Questions about a small binder for a fungal cell wall protein

The target is a cell wall protein from the Aspergillaceae, a family of moulds, and the sequence used here may be only one domain of it.

Target sequence: MKTSFSAIALALAATSTATKFVVSGDGYLHENGKQIFAANNAVEFQSQGSEFIVSNGYLSTSDGKNFYVGSNGDVLYRSTTGDAGFSIQDGKLTWAHGSFYACPLDELFQTIKLGAVRKDGQTPGDDCSPIVLTQV

The site combines several kinds of surface. Y28, H30 and E31 lie close together in the chain, P104, D106, Q110 and I112 sit on strands, and E107, L108, F109 and D127 are in loops. A binder therefore meets greasy patches around L108 and F109, acidic side chains at E31, E107 and D127, and polar groups such as Q110.

The binder is a 66-residue helical miniprotein, which starts as follows.

Starting binder: MTEKEILIAQVKELIEFAKKHGLPKLRIKWHKKHLRKVENAKPSQLEYYKQAYEFNKKLYEALVKQ

The two are predicted to dock like this:
Amino acid sequence: MKTSFSAIALALAATSTATKFVVSGDGYLHENGKQIFAANNAVEFQSQGSEFIVSNGYLSTSDGKNFYVGSNGDVLYRSTTGDAGFSIQDGKLTWAHGSFYACPLDELFQTIKLGAVRKDGQTPGDDCSPIVLTQV
Amino acid sequence: MTEKEILIAQVKELIEFAKKHGLPKLRIKWHKKHLRKVENAKPSQLEYYKQAYEFNKKLYEALVKQ
């Protein structure tokens, strides 16, 4: 029986594909159809999003942003390992420990940031609105 | 009218625009917070609150053109 290293190498050569996420939800005039964009140590909503990598439960970008959920529920990033529990399920970004919300970043200028509310039954802030992040 | 009184009237216009065009209640809530900030503003704060008004006015003008 011939053993083929090429077949084994091909099976191990899985690549992480960068993807963008479009936001949908109610309550926000300008946010539906925008994409999540990582800047200013936050995740904001822009017409052109960042390219994200979801791999082995981690959310990142190729330029070294590794995402985590802060104690106040903000989705943030750092140069070190982020939080586990991120995945794509049915074309949607999910987090094992909670669900995503759009929350106020600057109420005067009406800008929005990405947050997550943990499954421990905490209610999101009054001004936050649940959203779905769909792969594009 | 004083600069503050003018800005109060201007932010009230944003509130009325949002109501007239059926914009989400969250937008109206944010404009009401903006109004309260203007009402309580020190003179040194008015320029920042005016910049926020000008930004939102341009946003709404763009929406009407559609």

In the starting model, helices 2 and 3 of the binder make most of the contact. Helix 2 supplies R27, K29, W30 and K33, and helix 3 supplies Y48, A52, F55 and N56. None of these proteins has been made or tested: the structures and the effects on binding are all computed. Each mutant below is compared with the reference, meaning the best design so far.

Q: What happens when the binder takes R27Q and H31L on helix 2 together with A52L on helix 3?

A: In the reference, R27 packs against the target's H30 and hydrogen-bonds to both the side chain and the backbone of Q110. H31 also packs on Q110, and A52 rests on L108 and F109. The triple mutant scores far below the reference, which stays as it was. The model finds no dependable placement for it, so there are no new contacts to read. Losing arginine's charge and adding bulk at 52 may both hurt, but the substitutions are not separated.

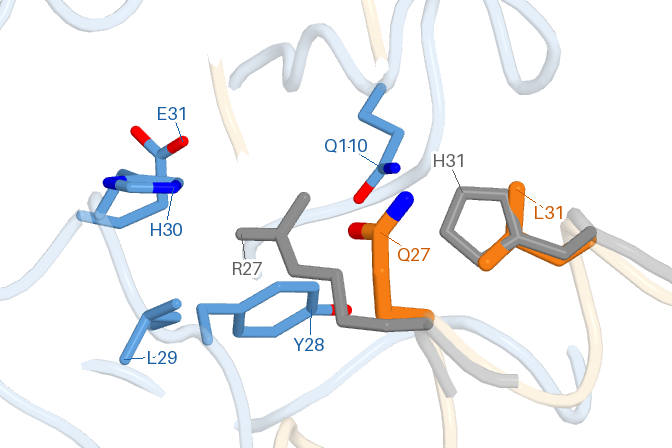
R27Q and H31L, laid onto the earlier design's pose, with the old side chains in gray, the new ones in orange and target residues Y28, L29, H30, E31 and Q110 in blue. Each close-up shows one of several predicted models, with close polar atoms joined by dashes; the text goes by what most predictions agree on, which may be fewer bonds.

Q: Can L26N, Y48L and F55S be made together?

A: L26 packs on the target's Y28 and D127, Y48 on L108 and F109, and F55 on F109. With all three changed, the mutant is predicted to bind far more weakly, and the reference is kept. Its position on the target cannot be modelled with confidence. A plausible reason is that N26 and S55 put polar groups where greasy side chains had been packing, though the trial cannot say which substitution matters most.

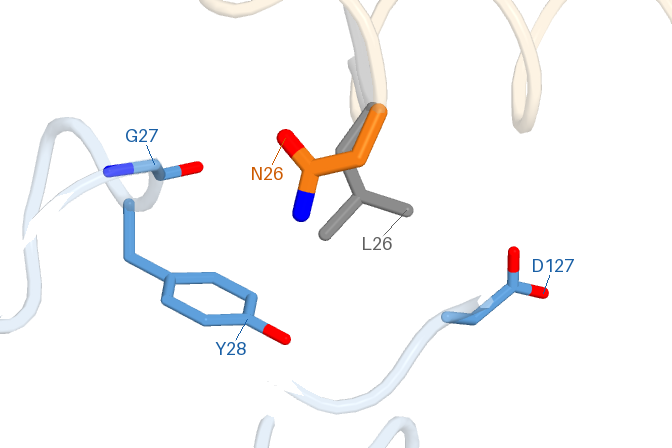
L26N, laid onto the earlier design's pose, with target residues G27, Y28 and D127.

Q: Does the last residue of the binder matter, if Q66E gives it a negative charge?

A: Q66 sits in the loop at the chain's end and has no lasting contact with the target. The mutant scores level with the reference, which does not change. E66 finds no lasting partner either, so the new charge probably has little to act on in this pose.

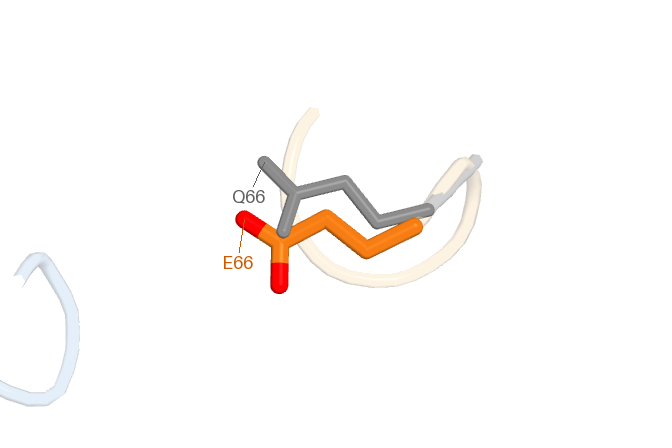
Q66E, with the old binder laid onto the new pose; no target residue is close enough to be drawn.

Q: What does Q51W do, placing a large aromatic ring on helix 3?

A: Q51 only grazes the target's F109. One might hope for ring-to-ring packing, yet the mutant scores far below the reference and is not carried forward. No reliable pose emerges, so any contact W51 makes is unknown. Tryptophan is much larger than glutamine, and the likeliest reading is that this edge of the interface lacks room for it.

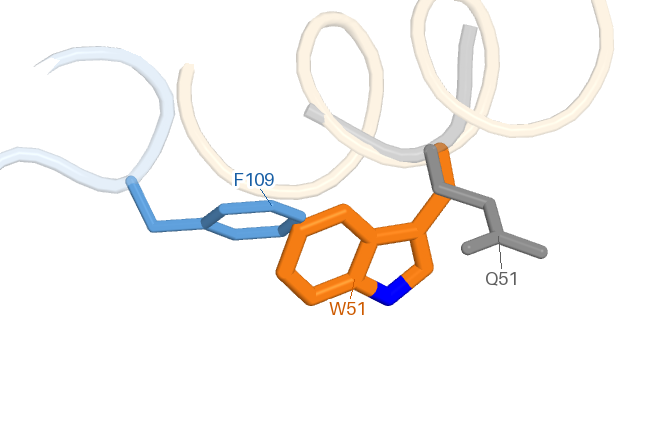
Q51W, laid onto the earlier design's pose, with target residue F109.

Q: How does the binder respond to K29R, Y49R and L59I at once?

A: K29 forms a salt bridge with the target's D127, Y49 packs on L108, and L59 packs on H30. The combination is predicted to weaken binding greatly, so the reference stands. Again the model is unsure where the mutant sits. K29R keeps the positive charge and L59I keeps a greasy side chain, so Y49R, which sets a charge against L108, is the most drastic change in kind. That makes it a suspect, not a proven cause.

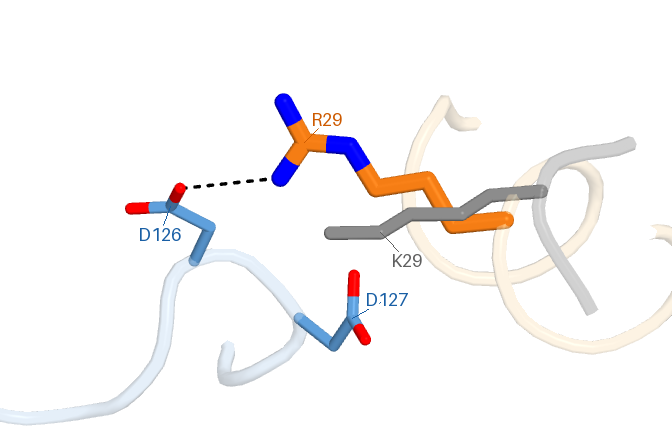
K29R, with target residues D126 and D127.

Q: Is arginine as good as lysine at position 33, as K33R asks?

A: K33, on helix 2, makes a salt bridge with the target's E107. The mutant and the reference come out about even, and the reference is retained. R33 keeps the salt bridge and also packs on E107, while K37 nearby loses its packing on L108. Both side chains are positively charged, which probably explains why the exchange makes so little difference.

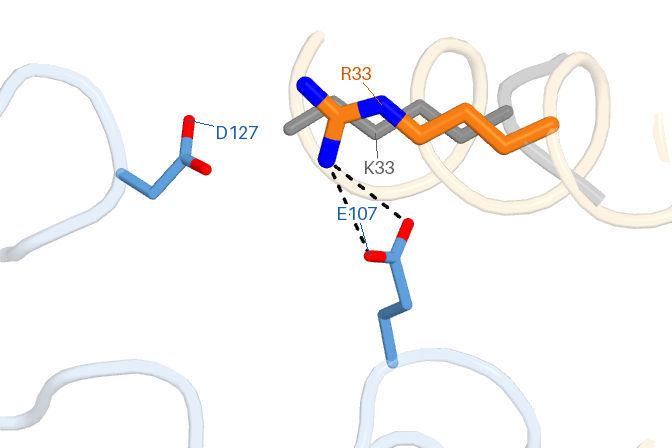
K33R, with target residues E107 and D127.

Q: What if the histidine in the middle of helix 2 shrinks to serine, by H31S?

A: H31 packs on the target's Q110. The mutant scores far above the reference and becomes the new reference, so S31 is carried forward. S31 now hydrogen-bonds to Q110, and Y60 on helix 3 both packs on Q110 and hydrogen-bonds to it. There are losses too: R27's hydrogen bond to the Q110 side chain, K29's salt bridge with D127 and K37's packing on L108. A small polar residue probably suits the space beside Q110 better than a bulky ring.

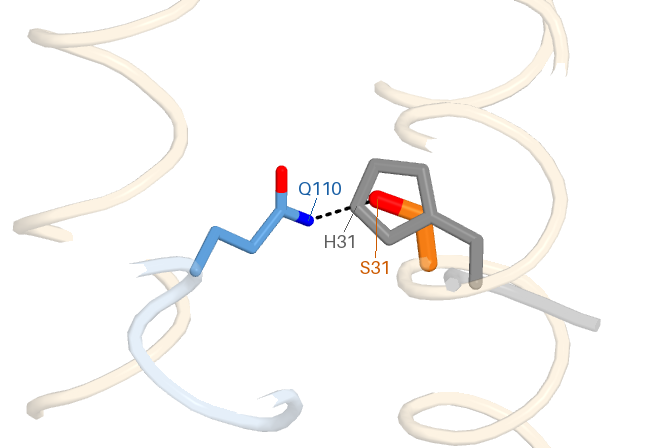
H31S, with target residue Q110.

Q: With S31 in place, does L63I change anything near the end of helix 3?

A: L63 packs on the target's H30. The outcome is a tie, so the reference keeps L63. I63 packs on H30 just as leucine does. The two side chains are equally greasy and equal in size, differing only in where they branch, which likely accounts for the result.

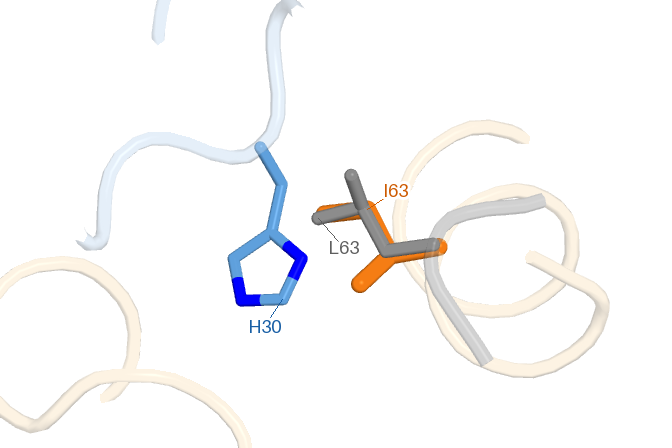
L63I, with target residue H30.

Q: Would an aromatic ring do better than leucine at position 59, as in L59F?

A: In the current reference, L59 makes only slight contact with the target's E31 and Q110. The mutant scores below the reference, a plain loss though not among the largest, and L59 stays. F59 touches the same two residues just as lightly. Around it, R27 gains hydrogen bonds to the Y28 backbone and the Q110 side chain, and K29 regains its salt bridge with D127, but R27 loses its salt bridge with E31 and L63 its packing on H30. The larger ring may be disturbing its neighbors.

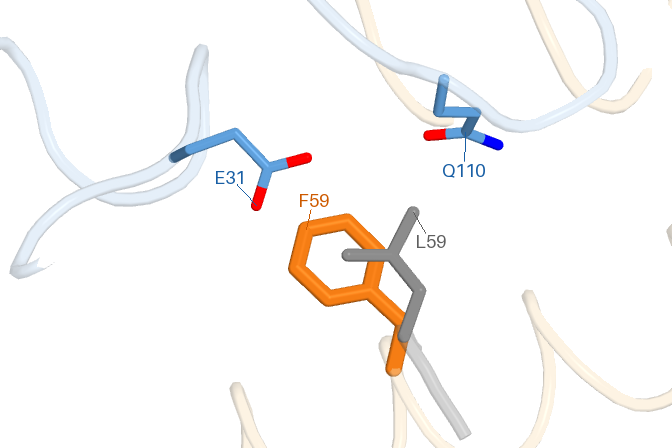
L59F, with target residues E31 and Q110.

Q: What is the effect of R27L, K29V and Q51E together?

A: R27 forms a salt bridge with the target's E31 and hydrogen-bonds to the backbone of Q110, K29 comes near D127, and Q51 packs on F109. The mutant is predicted to bind far less well than the reference, which is unchanged. No trustworthy pose is available. The three substitutions together remove two positive charges and add a negative one on a surface with several acidic residues, which is a reasonable explanation, but it does not show which one counts most.

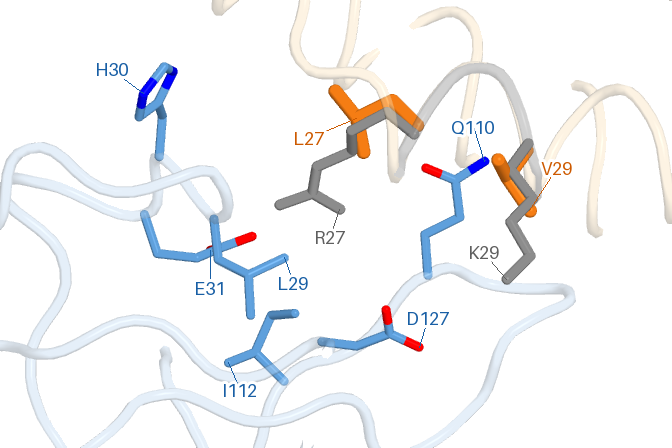
R27L and K29V, laid onto the earlier design's pose, with target residues L29, H30, E31, Q110, I112 and D127.

Q: Can L26 be trimmed to alanine, by L26A?

A: L26 packs on the target's D127. This single substitution puts the mutant far below the reference, so L26 is kept. The model no longer places the binder with confidence. Since nothing else changed, the loss belongs to this position. Alanine is still nonpolar but much smaller, so the missing bulk is the likely problem.

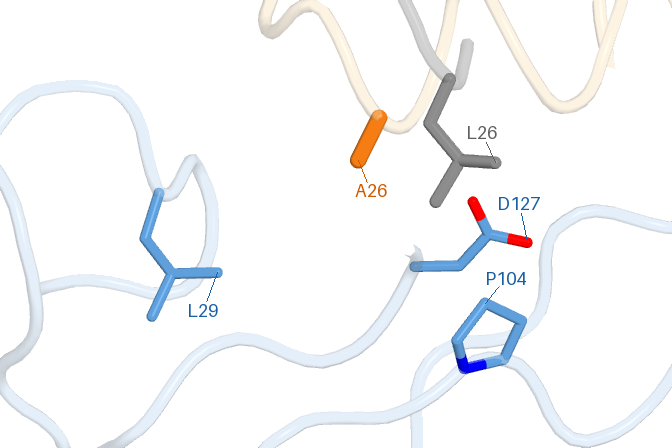
L26A, with target residues L29, P104 and D127.

Q: What if L26 becomes isoleucine instead, as L26I, alongside L63I and Q66E?

A: In the reference, L26 packs on the target's D127, L63 packs on H30, and Q66 now hydrogen-bonds to the H30 backbone. The triple mutant scores far above the reference and replaces it, so I26, I63 and E66 are all carried forward. I26 and I63 keep their predecessors' packing. E66 packs on H30 and hydrogen-bonds to its side chain, K29 regains its salt bridge with D127, and W30 adds packing on Y28. L63I made no difference alone, and Q66E made none in the starting design, but the gain cannot be assigned to any one substitution. Glutamate's charge beside histidine may help.

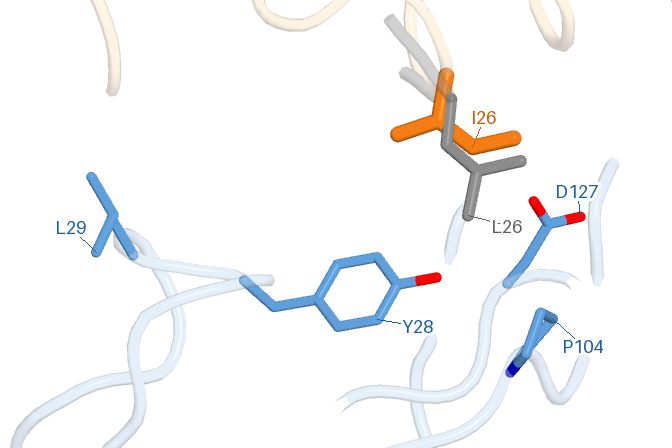
L26I, with target residues Y28, L29, P104 and D127.

Q: How do H34Q, F55L and A62E fare as a set?

A: H34 packs on the target's L108, F55 packs on F109, and A62 lightly touches H30. The mutant is predicted to weaken binding by a wide margin, and the reference holds. Yet Q34, L55 and E62 keep those contacts, and the only listed losses are W30's packing on Y28 and E66's packing on H30. The contacts do not fully explain so large a drop. The lost aromatic ring at 55 may contribute, but the substitutions were not tried singly.

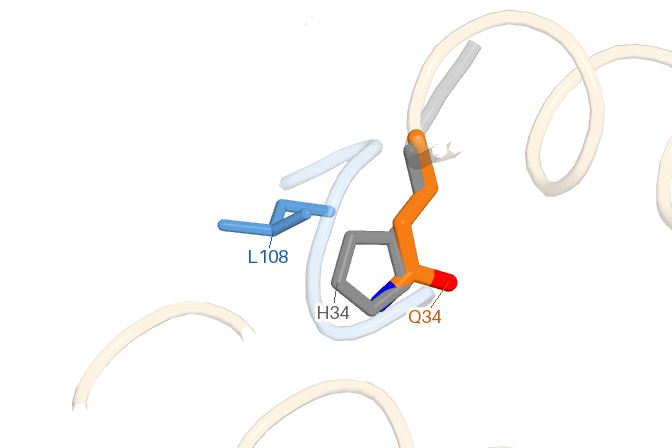
H34Q, with target residue L108.

Q: Does the tyrosine at position 48 need to be there, given Y48N?

A: Y48 packs on the target's L108 and F109. The mutant scores about the same as the reference, and Y48 remains. N48 makes only faint contact with those two residues, while Q51 gains packing on F109. That new contact may offset some of what the smaller, more polar asparagine gives up.

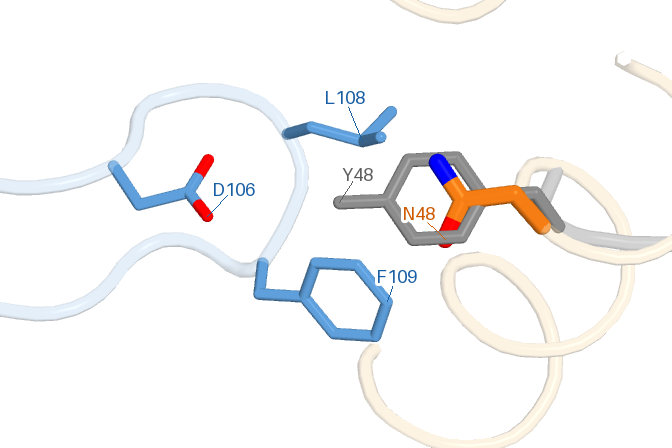
Y48N, with target residues D106, L108 and F109.

Q: What about L59Y, a ring that also carries a hydroxyl group?

A: L59 now packs on the target's H30 and Q110. The mutant falls far below the reference, and leucine stays. Y59 does gain a hydrogen bond to E31, P24 packs on H30, and I26 packs on Y28. In exchange, E66 loses both its hydrogen bond to H30 and its packing there, and W30 loses its packing on Y28. As with phenylalanine, the larger side chain probably upsets its surroundings, and one new hydrogen bond does not make up for it.

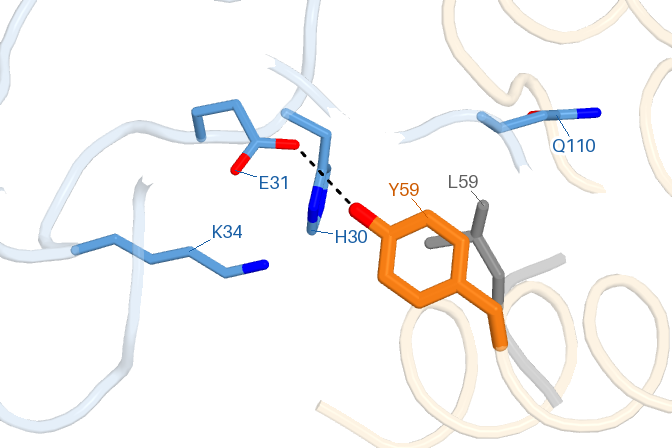
L59Y, with target residues H30, E31, K34 and Q110.

Q: What follows from W30T, H34L and E66Q in one mutant?

A: W30 reaches further than any other binder residue, packing on the target's Y28, P104, E107, Q110 and I112. H34 packs on L108, and E66 packs on H30 and hydrogen-bonds to it. The mutant scores far below the reference, which is kept, and its pose is too uncertain to interpret. Threonine is far smaller than tryptophan and cannot cover the same area, which is probably a large part of the loss, though the other two changes may add to it.

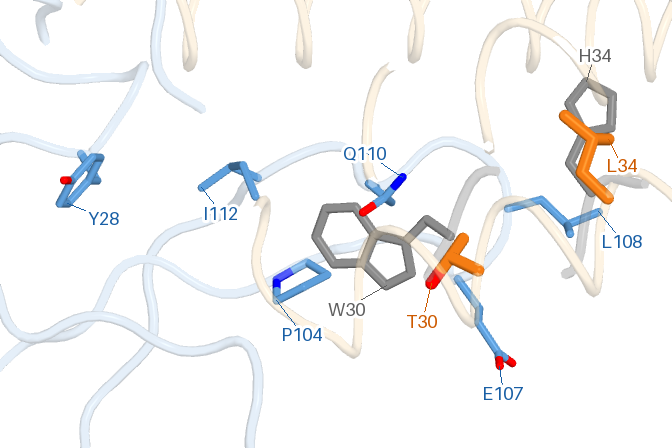
W30T and H34L, with target residues Y28, P104, E107, L108, Q110 and I112.

Q: Are the milder substitutions Y49F, N56Q and E66D tolerated together?

A: Y49 packs on the target's L108. N56 hydrogen-bonds to the L108 backbone and packs on Q110, and E66 packs on H30 and hydrogen-bonds to it. Mild as they look, the three together are predicted to weaken binding greatly, and the reference does not move. F49 and Q56 keep the old contacts, and I26 gains packing on Y28. D66 keeps its hydrogen bond but not its packing, perhaps because aspartate is shorter. S31's hydrogen bond to Q110 and L59's packing on H30 also go. These losses may contribute, but no single substitution can be blamed.

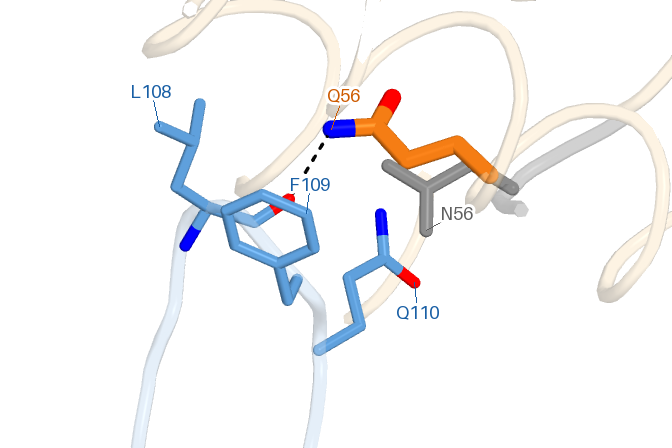
N56Q, with target residues L108, F109 and Q110.

Q: And what if R27E, A52M and Y60P are combined?

A: R27 makes a salt bridge with the target's E31 and hydrogen bonds to the backbone and side chain of Q110. A52 packs on L108 and F109, and Y60 packs on Q110 and hydrogen-bonds to it. The mutant scores far below the reference, which is retained, and no firm pose is found. E27 would set a negative charge against E31, and proline tends to disrupt a helix, so either could be harmful. The trial does not tell them apart.

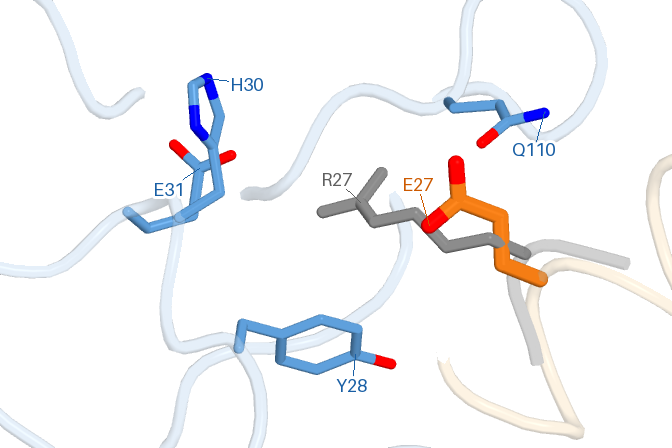
R27E, laid onto the earlier design's pose, with target residues Y28, H30, E31 and Q110.

Q: Which design is the overall best?

A: It is the starting binder with H31S, L26I, L63I and Q66E. It scores far above the start, and its interface is modelled with confidence.

Final binder: MTEKEILIAQVKELIEFAKKHGLPKIRIKWSKKHLRKVENAKPSQLEYYKQAYEFNKKLYEAIVKE

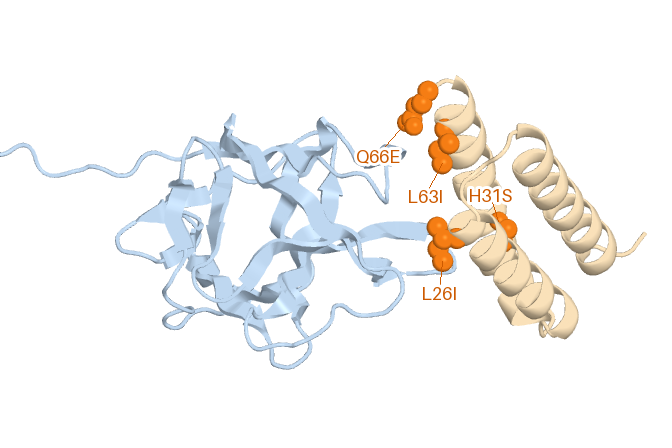
The whole final complex, with the target in pale blue, the binder in pale orange, and the side chains that differ from the start as orange spheres.

Q: What does this target want from a binder?

A: The predictions favor a helix 2 that offers positive charge, one broad aromatic and one small polar residue. R27 faces E31 and Q110, K29 faces D127, and K33 faces E107. Arginine serves equally well at 33, but every replacement at 27 or 29 came in a losing combination, so those two are best kept without claiming proof. W30 covers the most ground and is worth keeping on the same cautious terms. Serine at 31 is the clearest single gain. Position 26 needs a greasy side chain with some bulk: alanine fails alone, while isoleucine belongs to a successful set.

On helix 3, the predictions favor leucine at 59, where both aromatic rings tried alone lose ground, and advise against tryptophan at 51. Position 48 accepts asparagine as readily as tyrosine, and 63 takes leucine or isoleucine. Y49, A52, F55, N56 and Y60 all touch L108, F109 or Q110, and changes there appear only in losing combinations, so caution is sensible but the cost of each is unknown. At the chain's end, glutamate at 66 can engage H30, though its own share of the gain is unsettled. Above all, the predictions warn against trimming greasy bulk at 26, crowding 51 or 59, and, less certainly, removing positive charge opposite the target's acidic residues.